The target is an IS110 family transposase from Allobaculum, possibly a single domain of it.

Target sequence: MTIQIQKSVCAGLDVHKNNVYACVCCSVKDPKTNVDVLKLKSKKFRSNHTDLSEMCDWILEMTKKILKSQPHDPIDVYMESTGKYSTPVYNVCEEKKLIPHIVNPKHVRMITGQKTDQKDAAWIAELGINGLLRESYIPERRI

Starting nanobody, the first template, numbered sequentially along the chain: DVQLQASGGGSVQAGGSLRLSCVASQNISDFNIVGWYRQVPGSQRERVALIFGGFPAYAGSVEGRFTISRDNAKNSIYLQMNNLKPEDSAVYYCRAGRRRFYWGQGTQVTVSS

The predicted pose of the binder on its target:
């Protein structure tokens, strides 16, 4: 049985008006070493309903390819609030049985400093898979 | 590959203290997450404490009693455990990394009533 220290998979989304950048992050235990390795896959999708549905299917497909027979919980999907652009993405994720979460950009900056890196989806996924976007850590840090 | 070596476990009476140490075989300044986990036989390994971006976080059962710290100059991660309870008895493991996360070997902590 794999040790359940944190989630084996999550996704991060960088939501824009016309595009969504998605990153699936999986934690794989290397059978030869005492090491957990994060494996990331990224892809760009347009923001229409059909392409967002494909994005969710892609998240599910990449998870199967990377984790293979490794068991996992339902996939948490994290995105920062972008006003009206994140709501359609959230709704499609729910339709596809993913577990979407909208996170406060201020809290993300607090955890990581002021990063303006173009790898926002990957960074959000890395924070999510390490349990740093879960309530037990973020709500207990008051600035 | 980074080797982590945990030490400092032992037997103490309830209310006592122990300090766990975890020494890395190379510089850990680039590690953005360091932490301590524990496991009781027959149970899953659980997170006890971690540091990310200078922010320590604790399991509710140990908050106020345990303090995690790191010393990058010594390539070391510490867990100060105060007011120990029998429920804290477990094998303790350190874990650290950035995208590759390394585990230390366990160190046994036994707290007697």
């Amino acid at each position: 049985m794999t040790i359940q220290i944190q989630k084996s998979v999550c996704a991060g989304l960088d939501v824009h008006k016309n595009n969504v950048y998605a990153c699936v992050c999986c934690s794989v235990k290397d059978p030869k070493t005492n090491v957990d390795v994060l494996k990331l896959k990224s892809k760009k999708f347009r923001s229409n309903h059909t392409d967002l549905s494909e994005m969710c299917d892609w998240i599910l497909e990449m998870t199967k390819k990377i984790l293979k027979s490794q068991p996992h919980d339902p996939i948490d999907v994290y995105m920062e609030s972008t006003g009206k652009y994140s709501t359609p993405v959230y709704n499609v994720c729910e339709e596809k049985k993913l577990i979407p979460h909208i996170v406060n950009p201020k809290h993300v900056r607090m955890i990581t400093g002021q990063k303006t890196d173009q790898k926002d989806a990957a960074w959000i996924a890395e924070l999510g898979i390490n349990g740093l976007l879960r309530e037990s850590y973020i709500p207990e840090r008051r600035i | 590959d980074v080797q982590l070596q945990a030490s400092g476990g032992g037997s103490v009476q309830a209310g006592g203290s122990l300090r766990l140490s975890c020494v890395a075989s190379q510089n850990i300044s680039d590690f953005n997450i360091v932490g301590w986990y524990r496991q009781v036989p027959g149970s899953q390994r659980e997170r006890v404490a971690l540091i990310f971006g200078g922010f320590p976080a604790y399991a509710g059962s140990v908050e106020g009693r345990f303090t995690i710290s790191r010393d990058n100059a010594k390539n070391s991660i510490y867990l100060q455990m105060n007011n120990l309870k029998p429920e804290d008895s477990a094998v303790y493991y350190c874990r650290a990394g950035r995208r590759r996360f390394y585990w230390g070997q366990g160190t046994q902590v036994t707290v007697s009533s």

Every structure and every binding effect described here was computed; none of these nanobodies has been made or tested in the laboratory.

Trial 1 introduced R99M in CDR3, and predicted affinity was essentially unchanged, so the template was kept. Arg99 had paired backbone to backbone with target Leu38, packed against Leu40 and Glu126, and formed a salt bridge with Glu126. Met99 kept the backbone pairing and packed on Leu38 and Leu40, but the salt bridge was gone, as was a contact between the binder's Phe55 and target Met110. Greasy packing on the leucines may have made up for the lost charge pair.

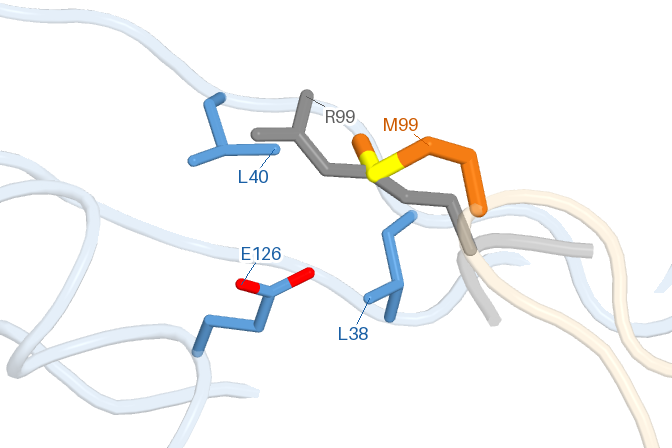
Close-up of R99M, with target residues Leu38, Leu40 and Glu126. The close-ups each come from a single predicted structure, whose polar contacts are dashed; some don't hold up in repeat predictions, and the text doesn't count them.

Trial 2 tested R100Y, also in CDR3. Predicted affinity decreased greatly and the template stayed in place. Arg100 had lain along target Val35 and Val37, two strand residues; the model could not place Tyr100 with any confidence. One inference is that a bulky aromatic ring is hard to accommodate here, where the flexible arginine chain was not.

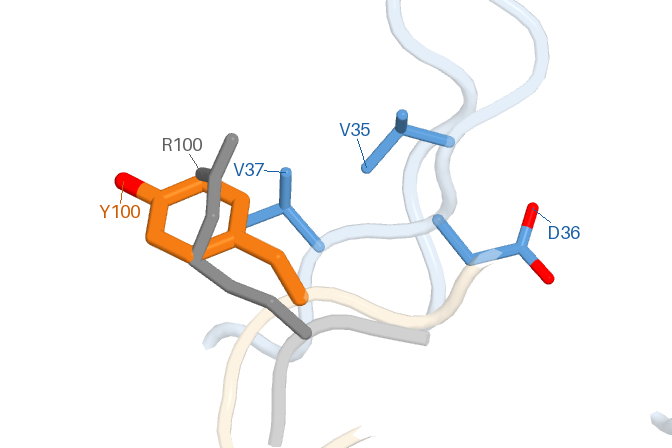
Close-up of R100Y, with target residues Val35, Asp36 and Val37.

Trial 3 combined F52Q in CDR2 with F101T in CDR3. Predicted affinity decreased, and neither mutation was carried forward. Phe52 had sat among target Ile111, Trp123, Leu127 and Leu132, while Phe101 had packed on Leu38 and paired backbone to backbone with Asp36. Neither replacement was confidently positioned. A polar glutamine probably suits the greasy surroundings of position 52 poorly, but the pair was not separated, so the loss cannot be assigned to either mutation.

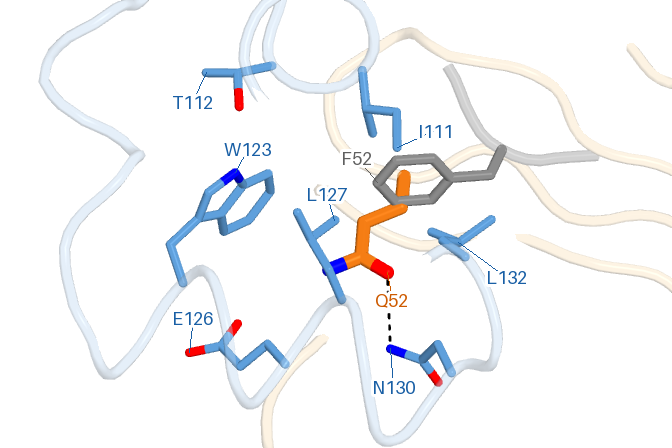
Close-up of F52Q, with target residues Ile111, Thr112, Trp123, Glu126, Leu127, Asn130 and Leu132.

Trial 4 paired two CDR2 mutations, G53N and A57D. Predicted affinity increased, and the double mutant became the template. Gly53 had made only a marginal approach to target Ile111, and Asn53 made a similarly slight one to Trp123. Ala57 had packed on Tyr137, whereas Asp57 packed on Leu132. The nanobody also shifted on the target, and these modest contacts do not explain the gain or show which mutation mattered more.

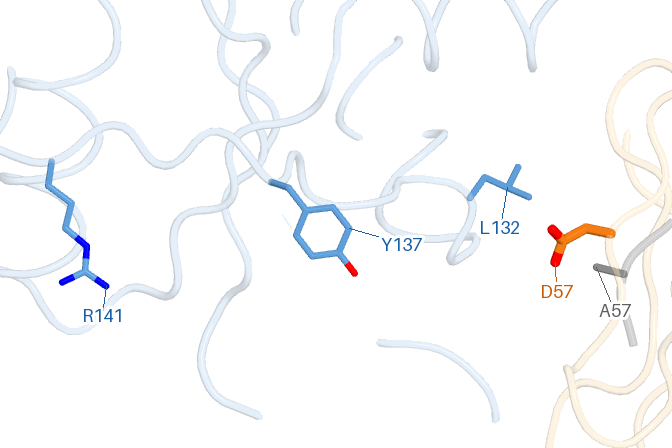
Close-up of A57D, with target residues Leu132, Tyr137 and Arg141.

Trial 5 put R100V into the new template. Predicted affinity held steady, and the template was not replaced. Arg100 had packed on target Val35 and Val37; the shorter Val100 touched only Val37. Elsewhere, the binder's Asp57 now formed a salt bridge with target Arg134. A small nonpolar side chain is a natural partner for valine, which may be why losing the arginine cost little.

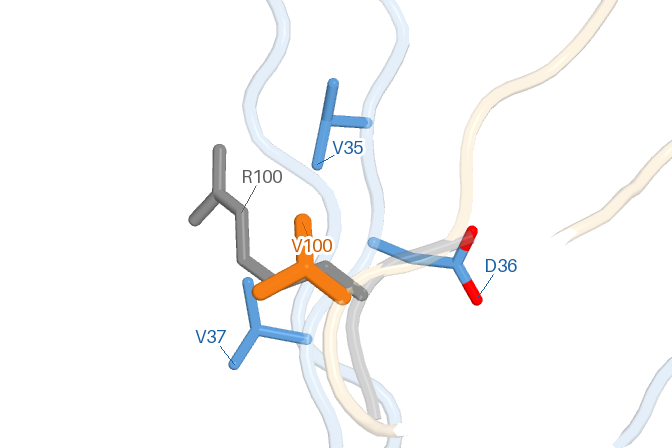
Close-up of R100V, with target residues Val35, Asp36 and Val37.

Trial 6 joined N53L in CDR2 to F101L in CDR3. Predicted affinity decreased, leaving the template as it was. Leu53 packed on target Trp123, which Asn53 had only grazed. Leu101 preserved both the backbone pairing with Asp36 and the packing on Leu38 that Phe101 had made. On contacts alone the pair looks no poorer than before, so the drop remains unexplained, and neither mutation can be singled out.

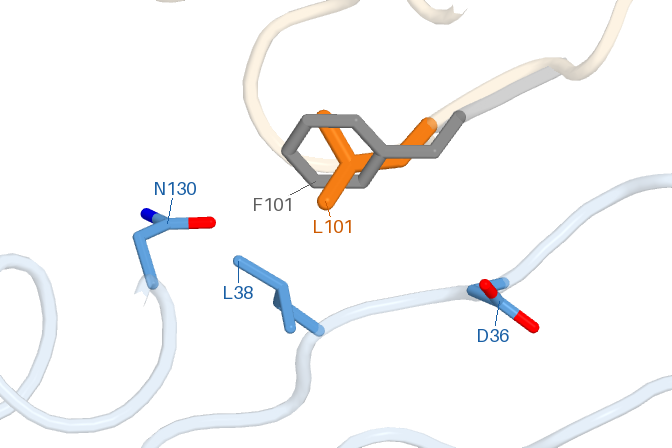
Close-up of F101L, with target residues Asp36, Leu38 and Asn130.

Trial 7 changed two neighbors in CDR3, R98S and R99K. Predicted affinity was about the same, and the template stood. Arg98 had no steady partner on the target, and Ser98 came only marginally close to Leu38. Lys99 kept the backbone pairing with Leu38 but not the side-chain packing. In addition, the binder's Arg95 hydrogen-bonded to target Asn130 and its Trp103 packed on Gln6. The retained backbone pairing, together with these new contacts, may have offset the lost packing.

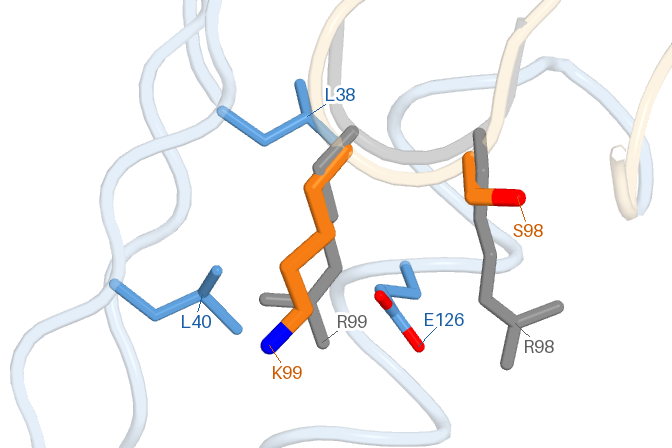
Close-up of R99K and R98S, with target residues Leu38, Leu40 and Glu126.

Trial 8 made a single CDR3 mutation, F101N. Predicted affinity increased, and Asn101 entered the template. The backbone pairing with target Asp36 survived, though the packing of Phe101 on Leu38 did not. Three framework residues of the binder gained partners: Tyr37 packed on Gln6, Gln44 hydrogen-bonded to Asp73, and Arg45 paired backbone to backbone with Gln6. These extra contacts may have outweighed the lost packing.

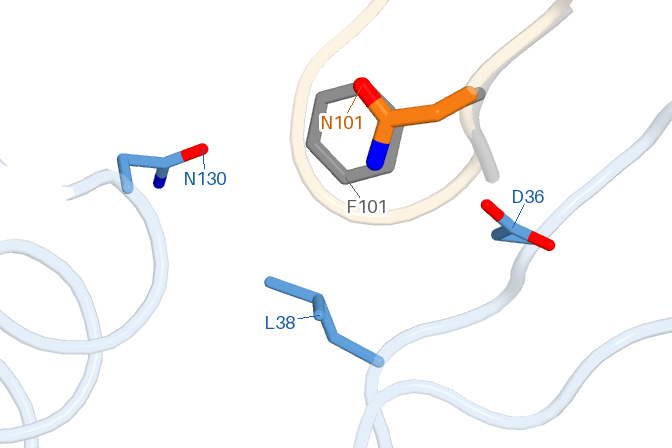
Close-up of F101N, with target residues Asp36, Leu38 and Asn130.

Trial 9 coupled F52A in CDR2 with R100K in CDR3. Predicted affinity decreased greatly, and the template was retained. Phe52 had packed on target Leu127 and Leu132; Ala52 made only faint contact with Ile111 and Leu132. Lys100 still packed on Val35, as Arg100 had. Asn53 now packed on Trp123, and the backbone of Trp103 hydrogen-bonded to Asn34, but the framework contacts of Tyr37, Gln44 and Arg45 disappeared. Loss of the large ring at position 52 is a plausible cause, though the trial does not isolate it.

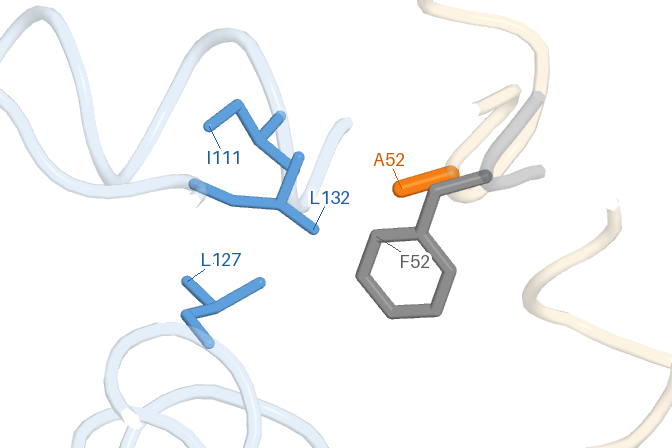
Close-up of F52A, with target residues Ile111, Leu127 and Leu132.

Trial 10 brought together F52Y and D57W, both in CDR2. Predicted affinity decreased greatly, so the template did not change. Tyr52 still packed on target Leu127 and Leu132. Trp57 kept the packing on Leu132 but could not replace the salt bridge between Asp57 and Arg134. The binder's Arg47 gained packing on Gly131, while the framework contacts of Tyr37, Gln44 and Arg45 were lost. Removing a negative charge that faced an arginine probably hurt, but the share due to F52Y is unknown.

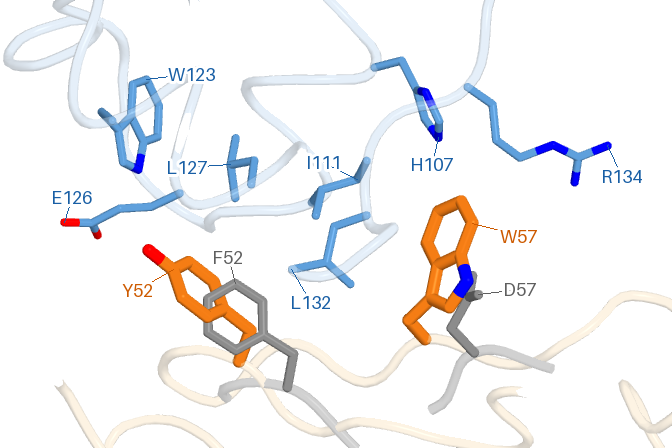
Close-up of F52Y and D57W, with target residues His107, Ile111, Trp123, Glu126, Leu127, Leu132 and Arg134.

Trial 11 combined L50Q in CDR2 with R99Y in CDR3. Predicted affinity did not move appreciably, and the template was kept. Leu50 had packed on target Leu132; the side chain of Gln50 instead hydrogen-bonded to the backbone of Asn130. Tyr99 retained the backbone pairing with Leu38 and packed on Leu38 and Glu126, with a hydrogen bond to Glu126 where Arg99 had made a salt bridge. Contacts were exchanged rather than simply removed, which fits the flat result.

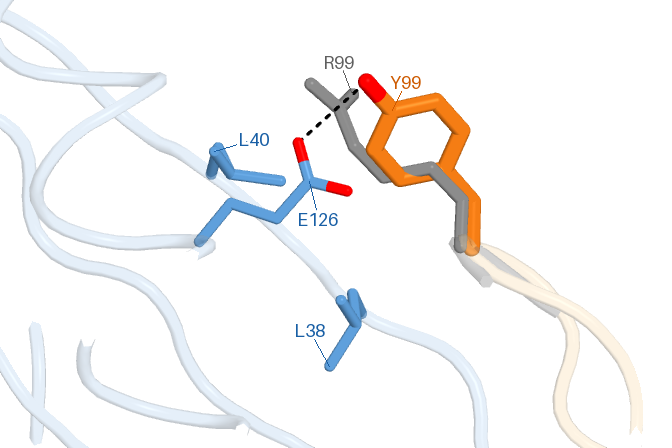
Close-up of R99Y, with target residues Leu38, Leu40 and Glu126.

Trial 12 introduced Y102E in CDR3. Predicted affinity decreased greatly, and Tyr102 remained in the template. Both side chains packed on target Val35, but with Glu102 the binder lost the hydrogen bond from Gln44 to Asp73, the packing of Arg45 on Gln6 and that of Arg98 on Glu126. A likely reason is that a charged side chain is a poorer companion for valine than an aromatic one.

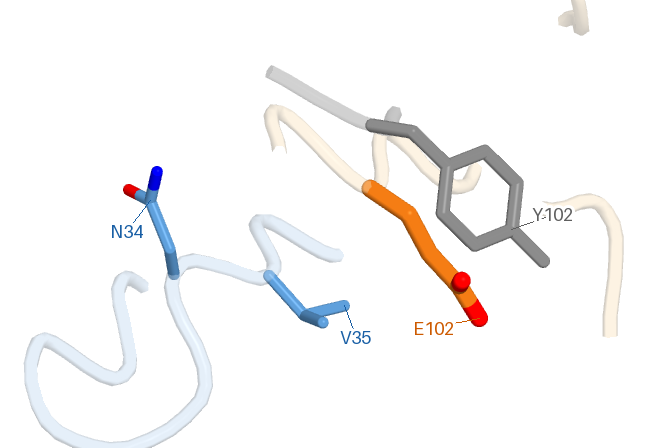
Close-up of Y102E, with target residues Asn34 and Val35.

Trial 13 tested L50Y in CDR2. Predicted affinity decreased greatly, and the template was left alone. Leu50 had packed on target Leu132, but Tyr50 had no reliable position in the model. Tyrosine is much larger than leucine, and the space here may be too tight for its ring.

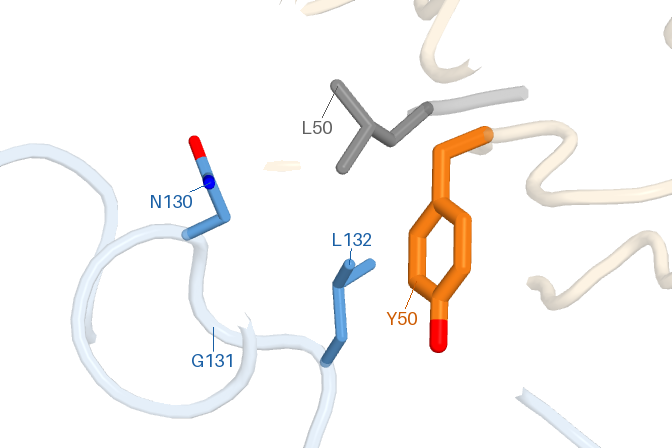
Close-up of L50Y, with target residues Asn130, Gly131 and Leu132.

Trial 14 returned to R100V, this time in the template carrying Asn101. Predicted affinity was again about the same, and Arg100 stayed. Arg100 had packed on target Val35, while Val100 packed on Val37. One valine contact was traded for another, which may be why the balance barely moved.

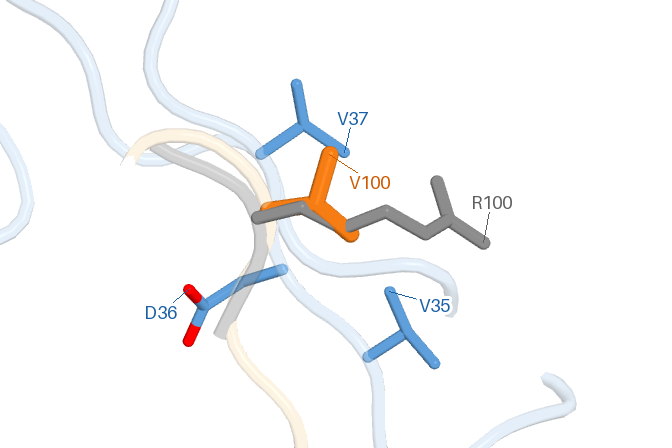
Close-up of R100V, with target residues Val35, Asp36 and Val37.

Trial 15 paired I33S in CDR1 with N101Y in CDR3. Predicted affinity increased, and both mutations were taken into the template. Ser33, like Ile33, only skirted target Asn130. Tyr101 kept the backbone pairing with Asp36, packed on Leu38 and hydrogen-bonded to Asn130. The binder's Arg47 gained packing on Gly131, and Phe52 on Glu126 and Asn130, while the framework contacts of Tyr37, Gln44 and Arg45 fell away. Tyrosine's mix of ring and hydroxyl suits this mixed spot and probably helped, although I33S was not tested apart from it.

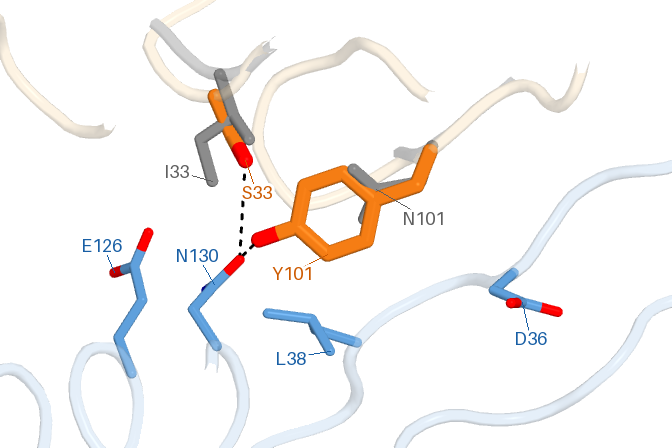
Close-up of N101Y and I33S, with target residues Asp36, Leu38, Glu126 and Asn130.

The template from trial 15 was the best design overall, with predicted affinity far above that of the starting nanobody. It differs from the start by I33S, G53N, A57D and F101Y.

Final nanobody: DVQLQASGGGSVQAGGSLRLSCVASQNISDFNSVGWYRQVPGSQRERVALIFNGFPDYAGSVEGRFTISRDNAKNSIYLQMNNLKPEDSAVYYCRAGRRRYYWGQGTQVTVSS

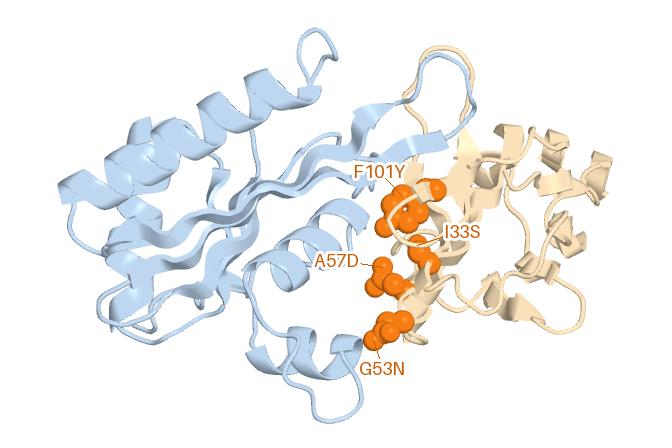
The whole final complex, with the target in pale blue, the binder in pale orange and the side chains that differ from the start as orange spheres.

The predictions favor a binder that lays CDR3 along the target strand from Val35 to Leu40 and sets CDR2 against the greasy patch formed by Ile111, Trp123, Leu127 and Leu132. Position 52 appears to want phenylalanine: glutamine, alanine and tyrosine all appeared in weaker designs, though always beside a second mutation. Position 50 accepted leucine, and glutamine in a paired trial, but not tyrosine. Aspartate at 57 is favored near Arg134, and asparagine at 53 accompanied it in the improved design; tryptophan at 57 and leucine at 53 came only in weaker pairs.

In CDR3, position 99 is tolerant, since arginine, methionine, lysine and tyrosine gave similar predictions, all with the backbone pairing to Leu38. Position 100 took arginine or valine against the target's valines, but not tyrosine; lysine was seen only in a weaker pair. At 101, asparagine improved on phenylalanine, and tyrosine, introduced with I33S, came out better still, now bonded to Asn130. Position 102 should stay aromatic rather than become acidic. The main things to avoid are a bulky ring at 50 or 100, a negative charge at 102, and probably the loss of the large nonpolar ring at 52.